# Substitutions in a minibinder against a putative modified peptide from the Telluria group

Target sequence: MTTQPTDSLDTLLDYLASDEAFRERMLGDPVGALGSIGITLDPAQVPAVRSLPSKESIAADRDAIKQKLGGTVGMLPFFLSGKL

Starting binder sequence: SRREERNFRELKRLFRRLTDEPSSAEEEREFLRFARRNLSESQAKRLARRIIREMRRDLAREIEREGPEERRRLRVQFEMHAGYLEWLVERARQ

Predicted complex (target, then binder):
């Protein structure tokens, strides 16, 4: 298993683009939130400061974000750091 | 200096391998190991900014040949790559 399944990334991005409760959970407990949709995040890689792009930005840029999250191993922890 | 230019080329090579898909945790560790062994914090930041300037210049040329949808994709990709590089350089301090 070398990449995340595309269904899981679609589920993630759907939630992040629309579901405020899921977004809040991602900020407070990213390992738990990701685990609930089948994505494993190493707790050691959770950034200390977390932020998410806006719902609108995720919707507008969905395909590009999905491609990079699925293809570059460290992109998910970086994505959660809010530096995007 | 010649040493700084060699370090720049190697840091850039290692980063390109990370952003070429698919990449692995071992490639990320290799980047971090190189930065930790060969660069001070200020050197790593300076070289990362130089890599980002090159990527921005390359982006400017690439989008000239593309339609609006591909231009958007390339811009988002650049932003994600540039942010990831800066994040990796910060992680190398640890």
């Amino acid at each position: 298993m070398t990449t995340q399944p595309t269904d899981s990334l679609d589920t993630l991005l759907d939630y992040l683009a629309s579901d405020e409760a899921f977004r809040e959970r991602m900020l407070g407990d990213p390992v738990g939130a990701l685990g609930s949709i089948g994505i494993t995040l190493d707790p050691a890689q959770v950034p200390a400061v977390r932020s998410l792009p806006s719902k609108e930005s995720i919707a507008a840029d969905r395909d590009a974000i999905k491609q990079k999250l699925g293809g570059t191993v460290g992109m998910l922890p970086f994505f959660l750091s809010g530096k995007l | 200096s010649r040493r700084e230019e060699r370090n720049f080329r190697e840091l850039k090579r290692l980063f390109r391998r990370l952003t070429d898909e698919p990449s692995s945790a071992e490639e990320e560790r290799e980047f971090l190991r190189f930065a930790r062994r060969n660069l001070s914090e200020s050197q790593a930041k300076r070289l990362a900014r130089r890599i980002i300037r090159e990527m921005r210049r390359d982006l400017a040329r690439e989008i000239e040949r593309e339609g609006p949808e591909e231009r958007r994709r390339l811009r988002v990709q650049f932003e994600m790559h540039a942010g990831y590089l800066e994040w990796l350089v910060e992680r190398a301090r640890q």

All structures and binding effects here are computed from modelled interfaces, not measured.

## Round 1: S24T/R73Y

In which direction does S24T/R73Y move binding?

Predicted binding improves greatly. On binder helix 4, R73 rests against target A64, while the broad ring of Y73 also covers target D63. Loop residue 24 only grazes target V73 either way, and binder E21 gains contacts with target Q67 and K68. The ring plausibly helps, though neither substitution is tested alone. Both enter the parent sequence.

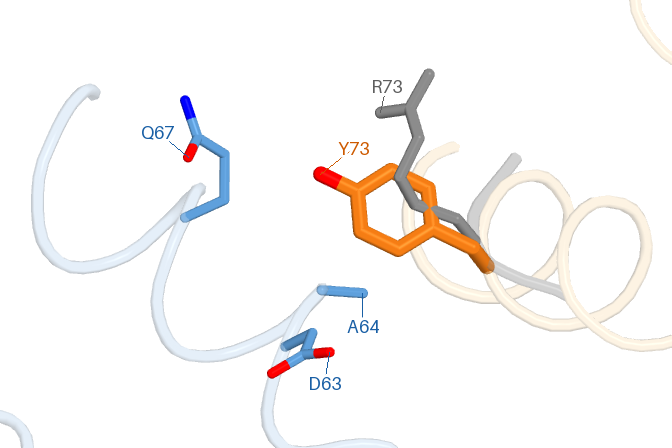
R73Y near target D63, A64 and Q67, with the old side chain gray, the new one orange and target residues blue. Each close-up shows one of several predicted models, with close polar atoms joined by dashes; the discussion ignores those that don't recur across predictions.

## Round 2: E21S/S23V/R72Y

Does E21S/S23V/R72Y affect binding?

It seems to: predicted binding weakens sharply, and the parent sequence stays. In the parent, binder E21 and R72 form salt bridges with target K68 and D61, while S23 hydrogen-bonds to the backbone of target G71 and V73. Branched valine may distort this loop, but the variant cannot be placed reliably, leaving the cause open.

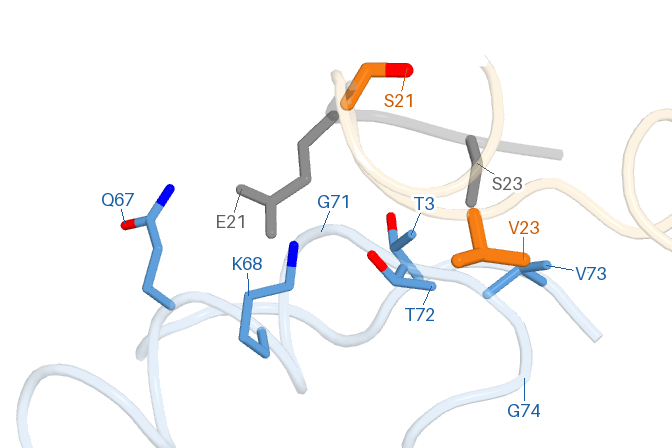
E21S/S23V, laid onto the parent's pose, near target K68, G71 and V73.

## Round 3: T24D/V76A/W87F

Would swapping in T24D/V76A/W87F be an upgrade?

No, a large predicted downgrade, so it is dropped. Binder V76 had packed against target D61 and A64, and W87 against target P77 and F78. Smaller side chains may cover these patches poorly, and D24 adds charge near nonpolar target V73. With no dependable pose, both explanations are tentative.

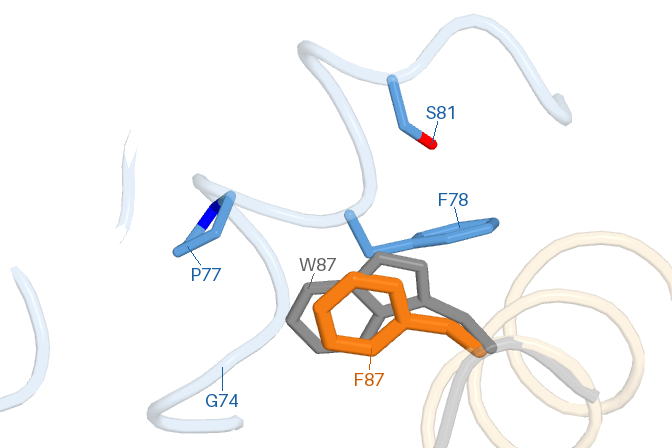
W87F, laid onto the parent's pose, near target P77 and F78.

## Round 4: T19V/E41A/M80L

How does T19V/E41A/M80L alter the interaction?

The modelled interaction is enhanced, and this becomes the parent sequence. Binder V19 keeps threonine's backbone hydrogen bond to target K68, and position 41 makes no lasting contact. L80 retains methionine's packing on target K68 and M75 but loses I65 and L84, while binder E21 releases target Q67 and K68. These contacts do not explain the gain.

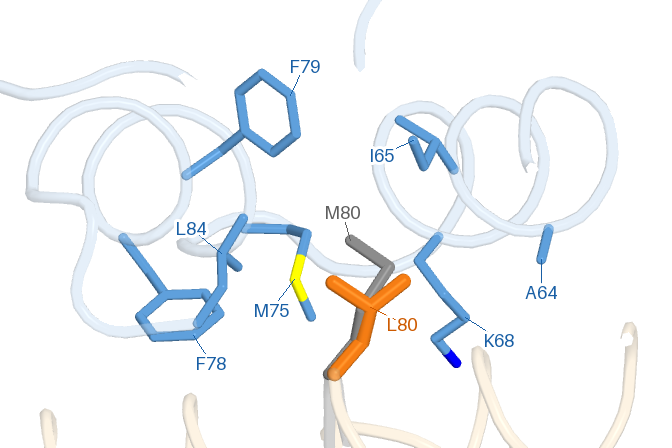
M80L among target I65, K68, M75 and L84.

## Round 5: F78Y/H81D

Is F78Y/H81D likely to strengthen binding?

Yes, predicted binding strengthens, and both substitutions carry forward. Binder H81 packed against and hydrogen-bonded to target K68; negatively charged D81 forms a salt bridge with it instead. Binder Q77 also settles against target A64 and K68. Charge pairing is a plausible cause, although binder Y78, which like the phenylalanine lacks steady target contact, could contribute indirectly.

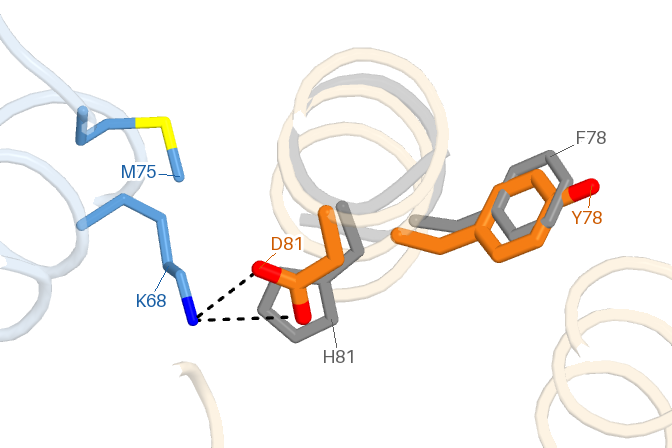
H81D/F78Y with target K68 and M75.

## Round 6: P22F/Q77R/L80F

Which way does binding shift with P22F/Q77R/L80F?

No clear shift is predicted, so the parent sequence stands. Binder F22 presses on target G71, which proline only brushed; R77 adds a hydrogen bond to target Q67; and F80 reaches beyond target I65 and K68, leucine's current partners, to M75, F79 and L84. Binder S23 loses its bond to target V73. Broader contact need not mean a better design.

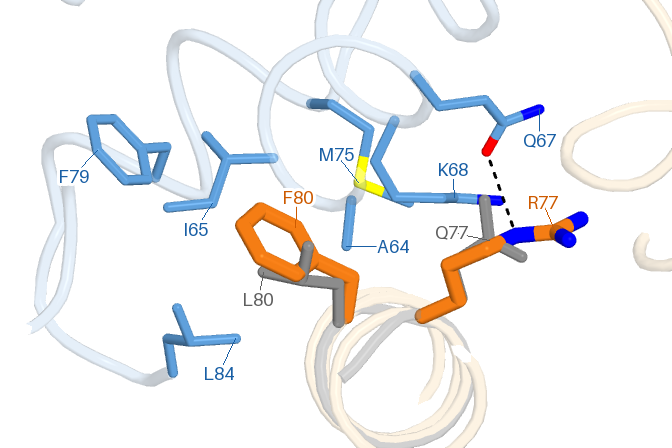
L80F/Q77R near target I65, Q67, K68, M75, F79 and L84.

## Round 7: V19R/E28D

Does V19R/E28D change how the binder binds?

Apparently so: computed binding weakens, and the pair is discarded. Binder R19 loses valine's backbone hydrogen bond to target K68, merely skimming it and T72. Position 28 stays marginal, with D28 brushing only target G74. The lost bond, or positive charge beside the lysine, may be responsible.

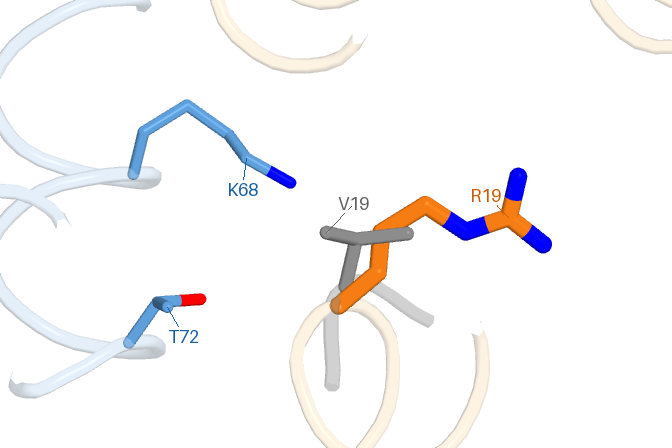
V19R beside target K68 and T72.

## Round 8: Y73A/W87L

Suppose Y73A/W87L is introduced. Is that an upgrade?

No, the prediction is a steep downgrade, and neither is kept. Binder A73 loses target D63 and scarcely reaches A64. L87 keeps target F78 but loses P77, and binder Y84 slips off target F78. Large rings probably supply coverage that smaller side chains cannot, though the two effects are not separated.

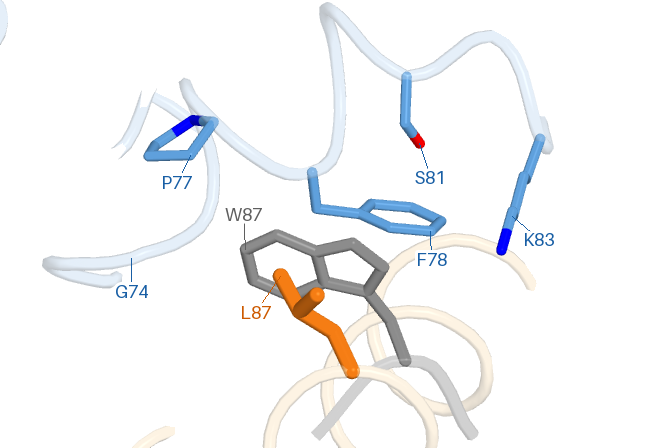
W87L near target P77 and F78.

## Round 9: L18A/Q77K

What does L18A/Q77K do to the interaction?

It leaves the predicted interaction essentially unaltered, and the parent sequence remains. Binder A18 loses leucine's backbone hydrogen bond to target T72, but neighboring V19 takes it up, perhaps compensating. Binder K77 keeps glutamine's packing on target A64 and K68 and adds Q67, without evident benefit.

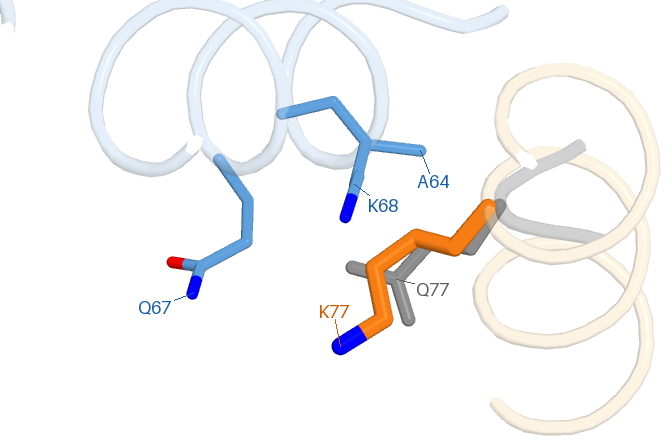
Q77K beside target A64, Q67 and K68.

## Round 10: E21Q/Q77M

Should E21Q/Q77M be expected to strengthen binding?

No, it is predicted to be roughly neutral and is not retained. Binder residue 21 only skims target G71, charged or not. M77 adds target Q67 to its packing, as lysine did, suggesting that this position accepts long side chains of varied chemistry.

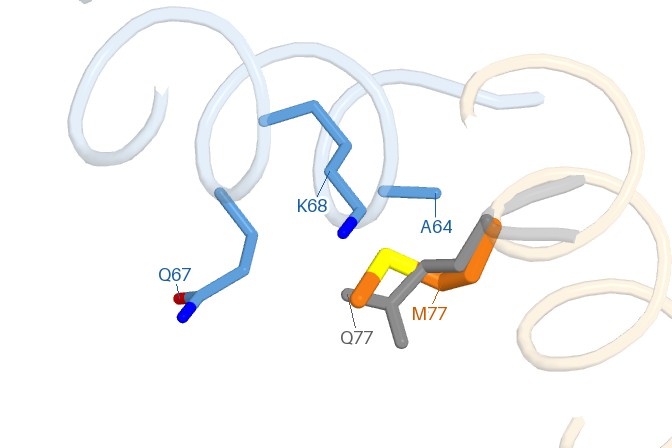
Q77M beside target A64, Q67 and K68.

## Round 11: A25G/R72D/R91G

In which direction does A25G/R72D/R91G take binding?

Predicted binding holds about level, so the parent sequence continues. Binder G25 still grazes target V73 but no longer M1, and position 91 has no steady contact. D72 forfeits arginine's salt bridge with target D61, and binder S23 loses its bond to target V73, so both interactions appear dispensable.

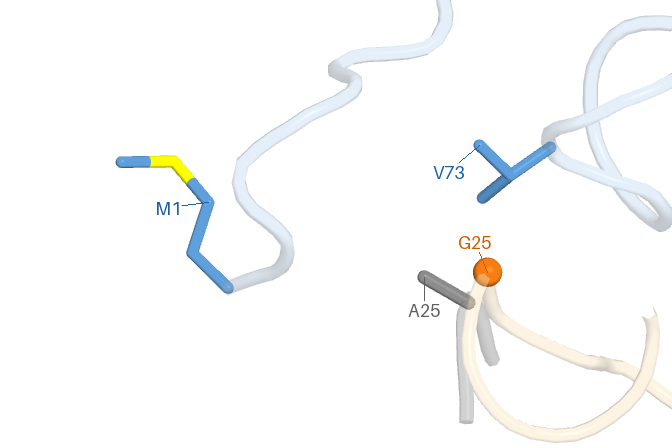
A25G near target M1 and V73.

## Round 12: L18P/G83K

Does L18P/G83K influence binding?

It seems to: predicted binding falls steeply, and the variant is set aside. Binder L18 had bonded through its backbone to target T72, and G83 lay just against target F78. Proline may disrupt binder helix 1, or lysine may fit poorly by that ring, but no trustworthy pose emerges to decide.

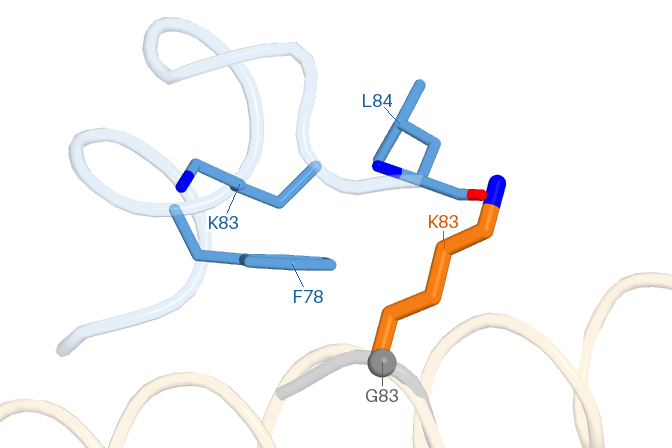
G83K, laid onto the parent's pose, near target F78, K83 and L84.

## Round 13: S23D/G83D

Would S23D/G83D be a step up for binding?

No, a large predicted step down, and it is not adopted. The binder sits differently: D23 hydrogen-bonds to target S51 and S81 instead of G71 and V73, and D83 loses glycine's light touch on target F78. Negative charge at either position may be unwelcome in the original arrangement.

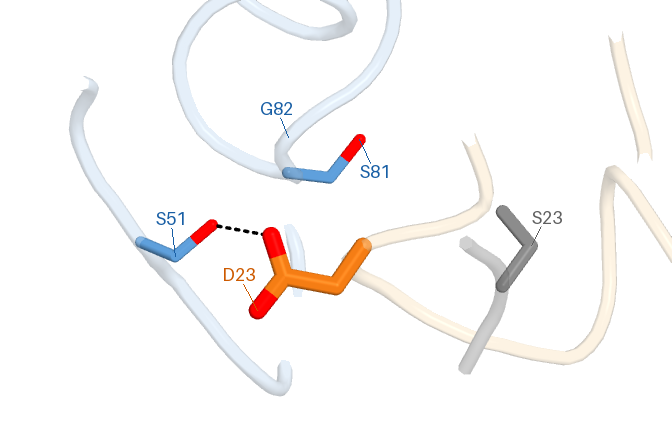
S23D near target S51, S81 and G82, with the old binder laid onto the new pose.

## Round 14: L18I/E21M

How does L18I/E21M change the interaction?

The computed interaction is about the same, leaving the parent sequence in place. Binder I18 preserves the backbone bond to target T72, which needs no particular side-chain group, and M21 brushes target G71 as glutamate did. Binder S23 again loses its bond to target V73 at no apparent cost.

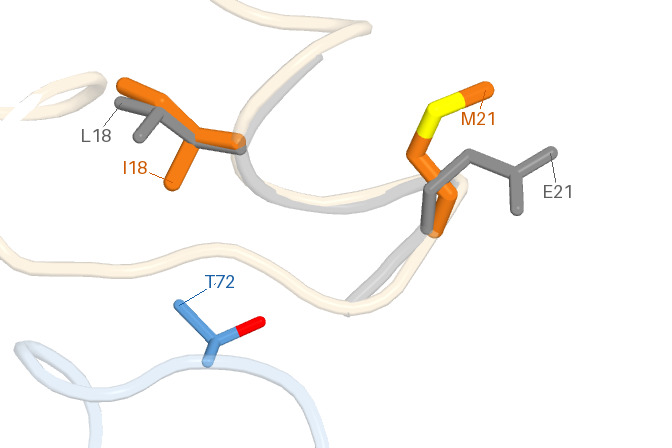
L18I/E21M with target T72.

## Round 15: G83N/Y84F

Is G83N/Y84F likely to tighten binding?

No, the prediction is near neutral, and neither carries forward. Binder N83 packs against target F78 and L84 and hydrogen-bonds to the latter's backbone, so glycine is not required here. Binder F84 keeps tyrosine's contacts with target T72, G74, M75 and F78, suggesting that the ring matters more than the hydroxyl.

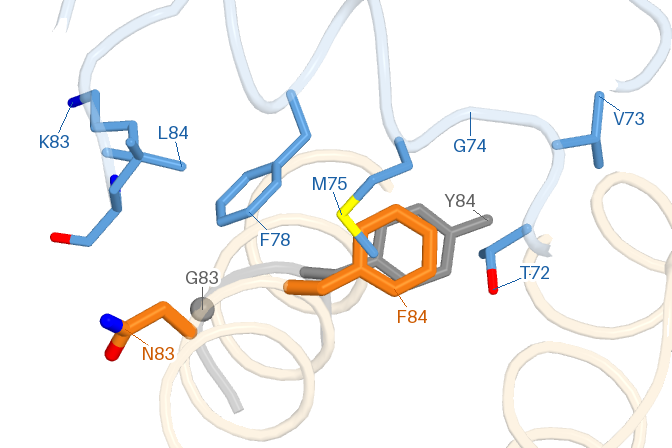
Y84F/G83N near target T72, G74, M75, F78 and L84.

## Round 16: E21Y/R72H

Which way does E21Y/R72H move binding?

Predicted binding moves little either way, and the parent sequence is kept. Despite its size, binder Y21 still only grazes target G71. H72 trades the salt bridge with target D61 for a hydrogen bond, again implying that this charge pair is optional.

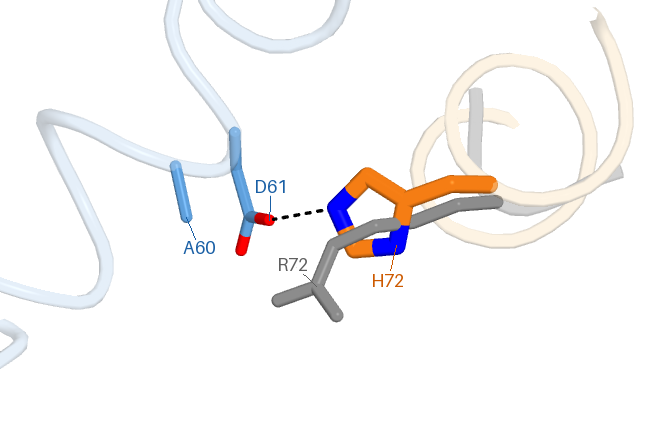
R72H beside target A60 and D61.

## What this target wants from a binder

The best design comes from round 5. It carries T19V/S24T/E41A/R73Y/F78Y/M80L/H81D, has a confidently modelled interface, and is predicted to bind far better than the start.

Final sequence: SRREERNFRELKRLFRRLVDEPSTAEEEREFLRFARRNLSASQAKRLARRIIREMRRDLAREIEREGPEERRYLRVQYELDAGYLEWLVERARQ

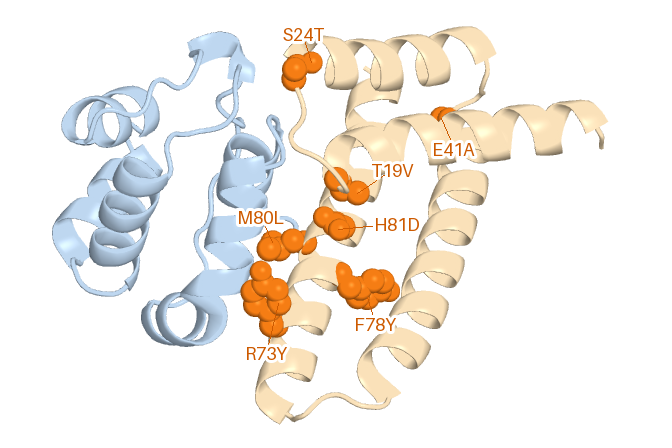
The final complex, with the target pale blue, the binder pale orange and side chains that differ from the start as orange spheres.

Because substitutions came in groups, single-position preferences are inferences. Along binder helix 4, the predictions favor large aromatics: Y73 over target D63 and A64, W87 over target P77 and F78, and tyrosine or phenylalanine at 84. Between them, they favor nonpolar V76 and L80, a long side chain at 77, and acidic D81 facing target K68. Binder residues 18, 19 and 23 supply backbone hydrogen bonds to target T72, K68 and G71, respectively, with nonpolar side chains favored at 18 and 19 and serine at 23.

The predictions argue against shrinking binder residues 73, 76 and 87, and against proline at 18, arginine at 19, valine or aspartate at 23, and charge at 83. Binder positions 21 and 72 tolerate varied chemistry, and extra contacts alone bring no reliable predicted gain.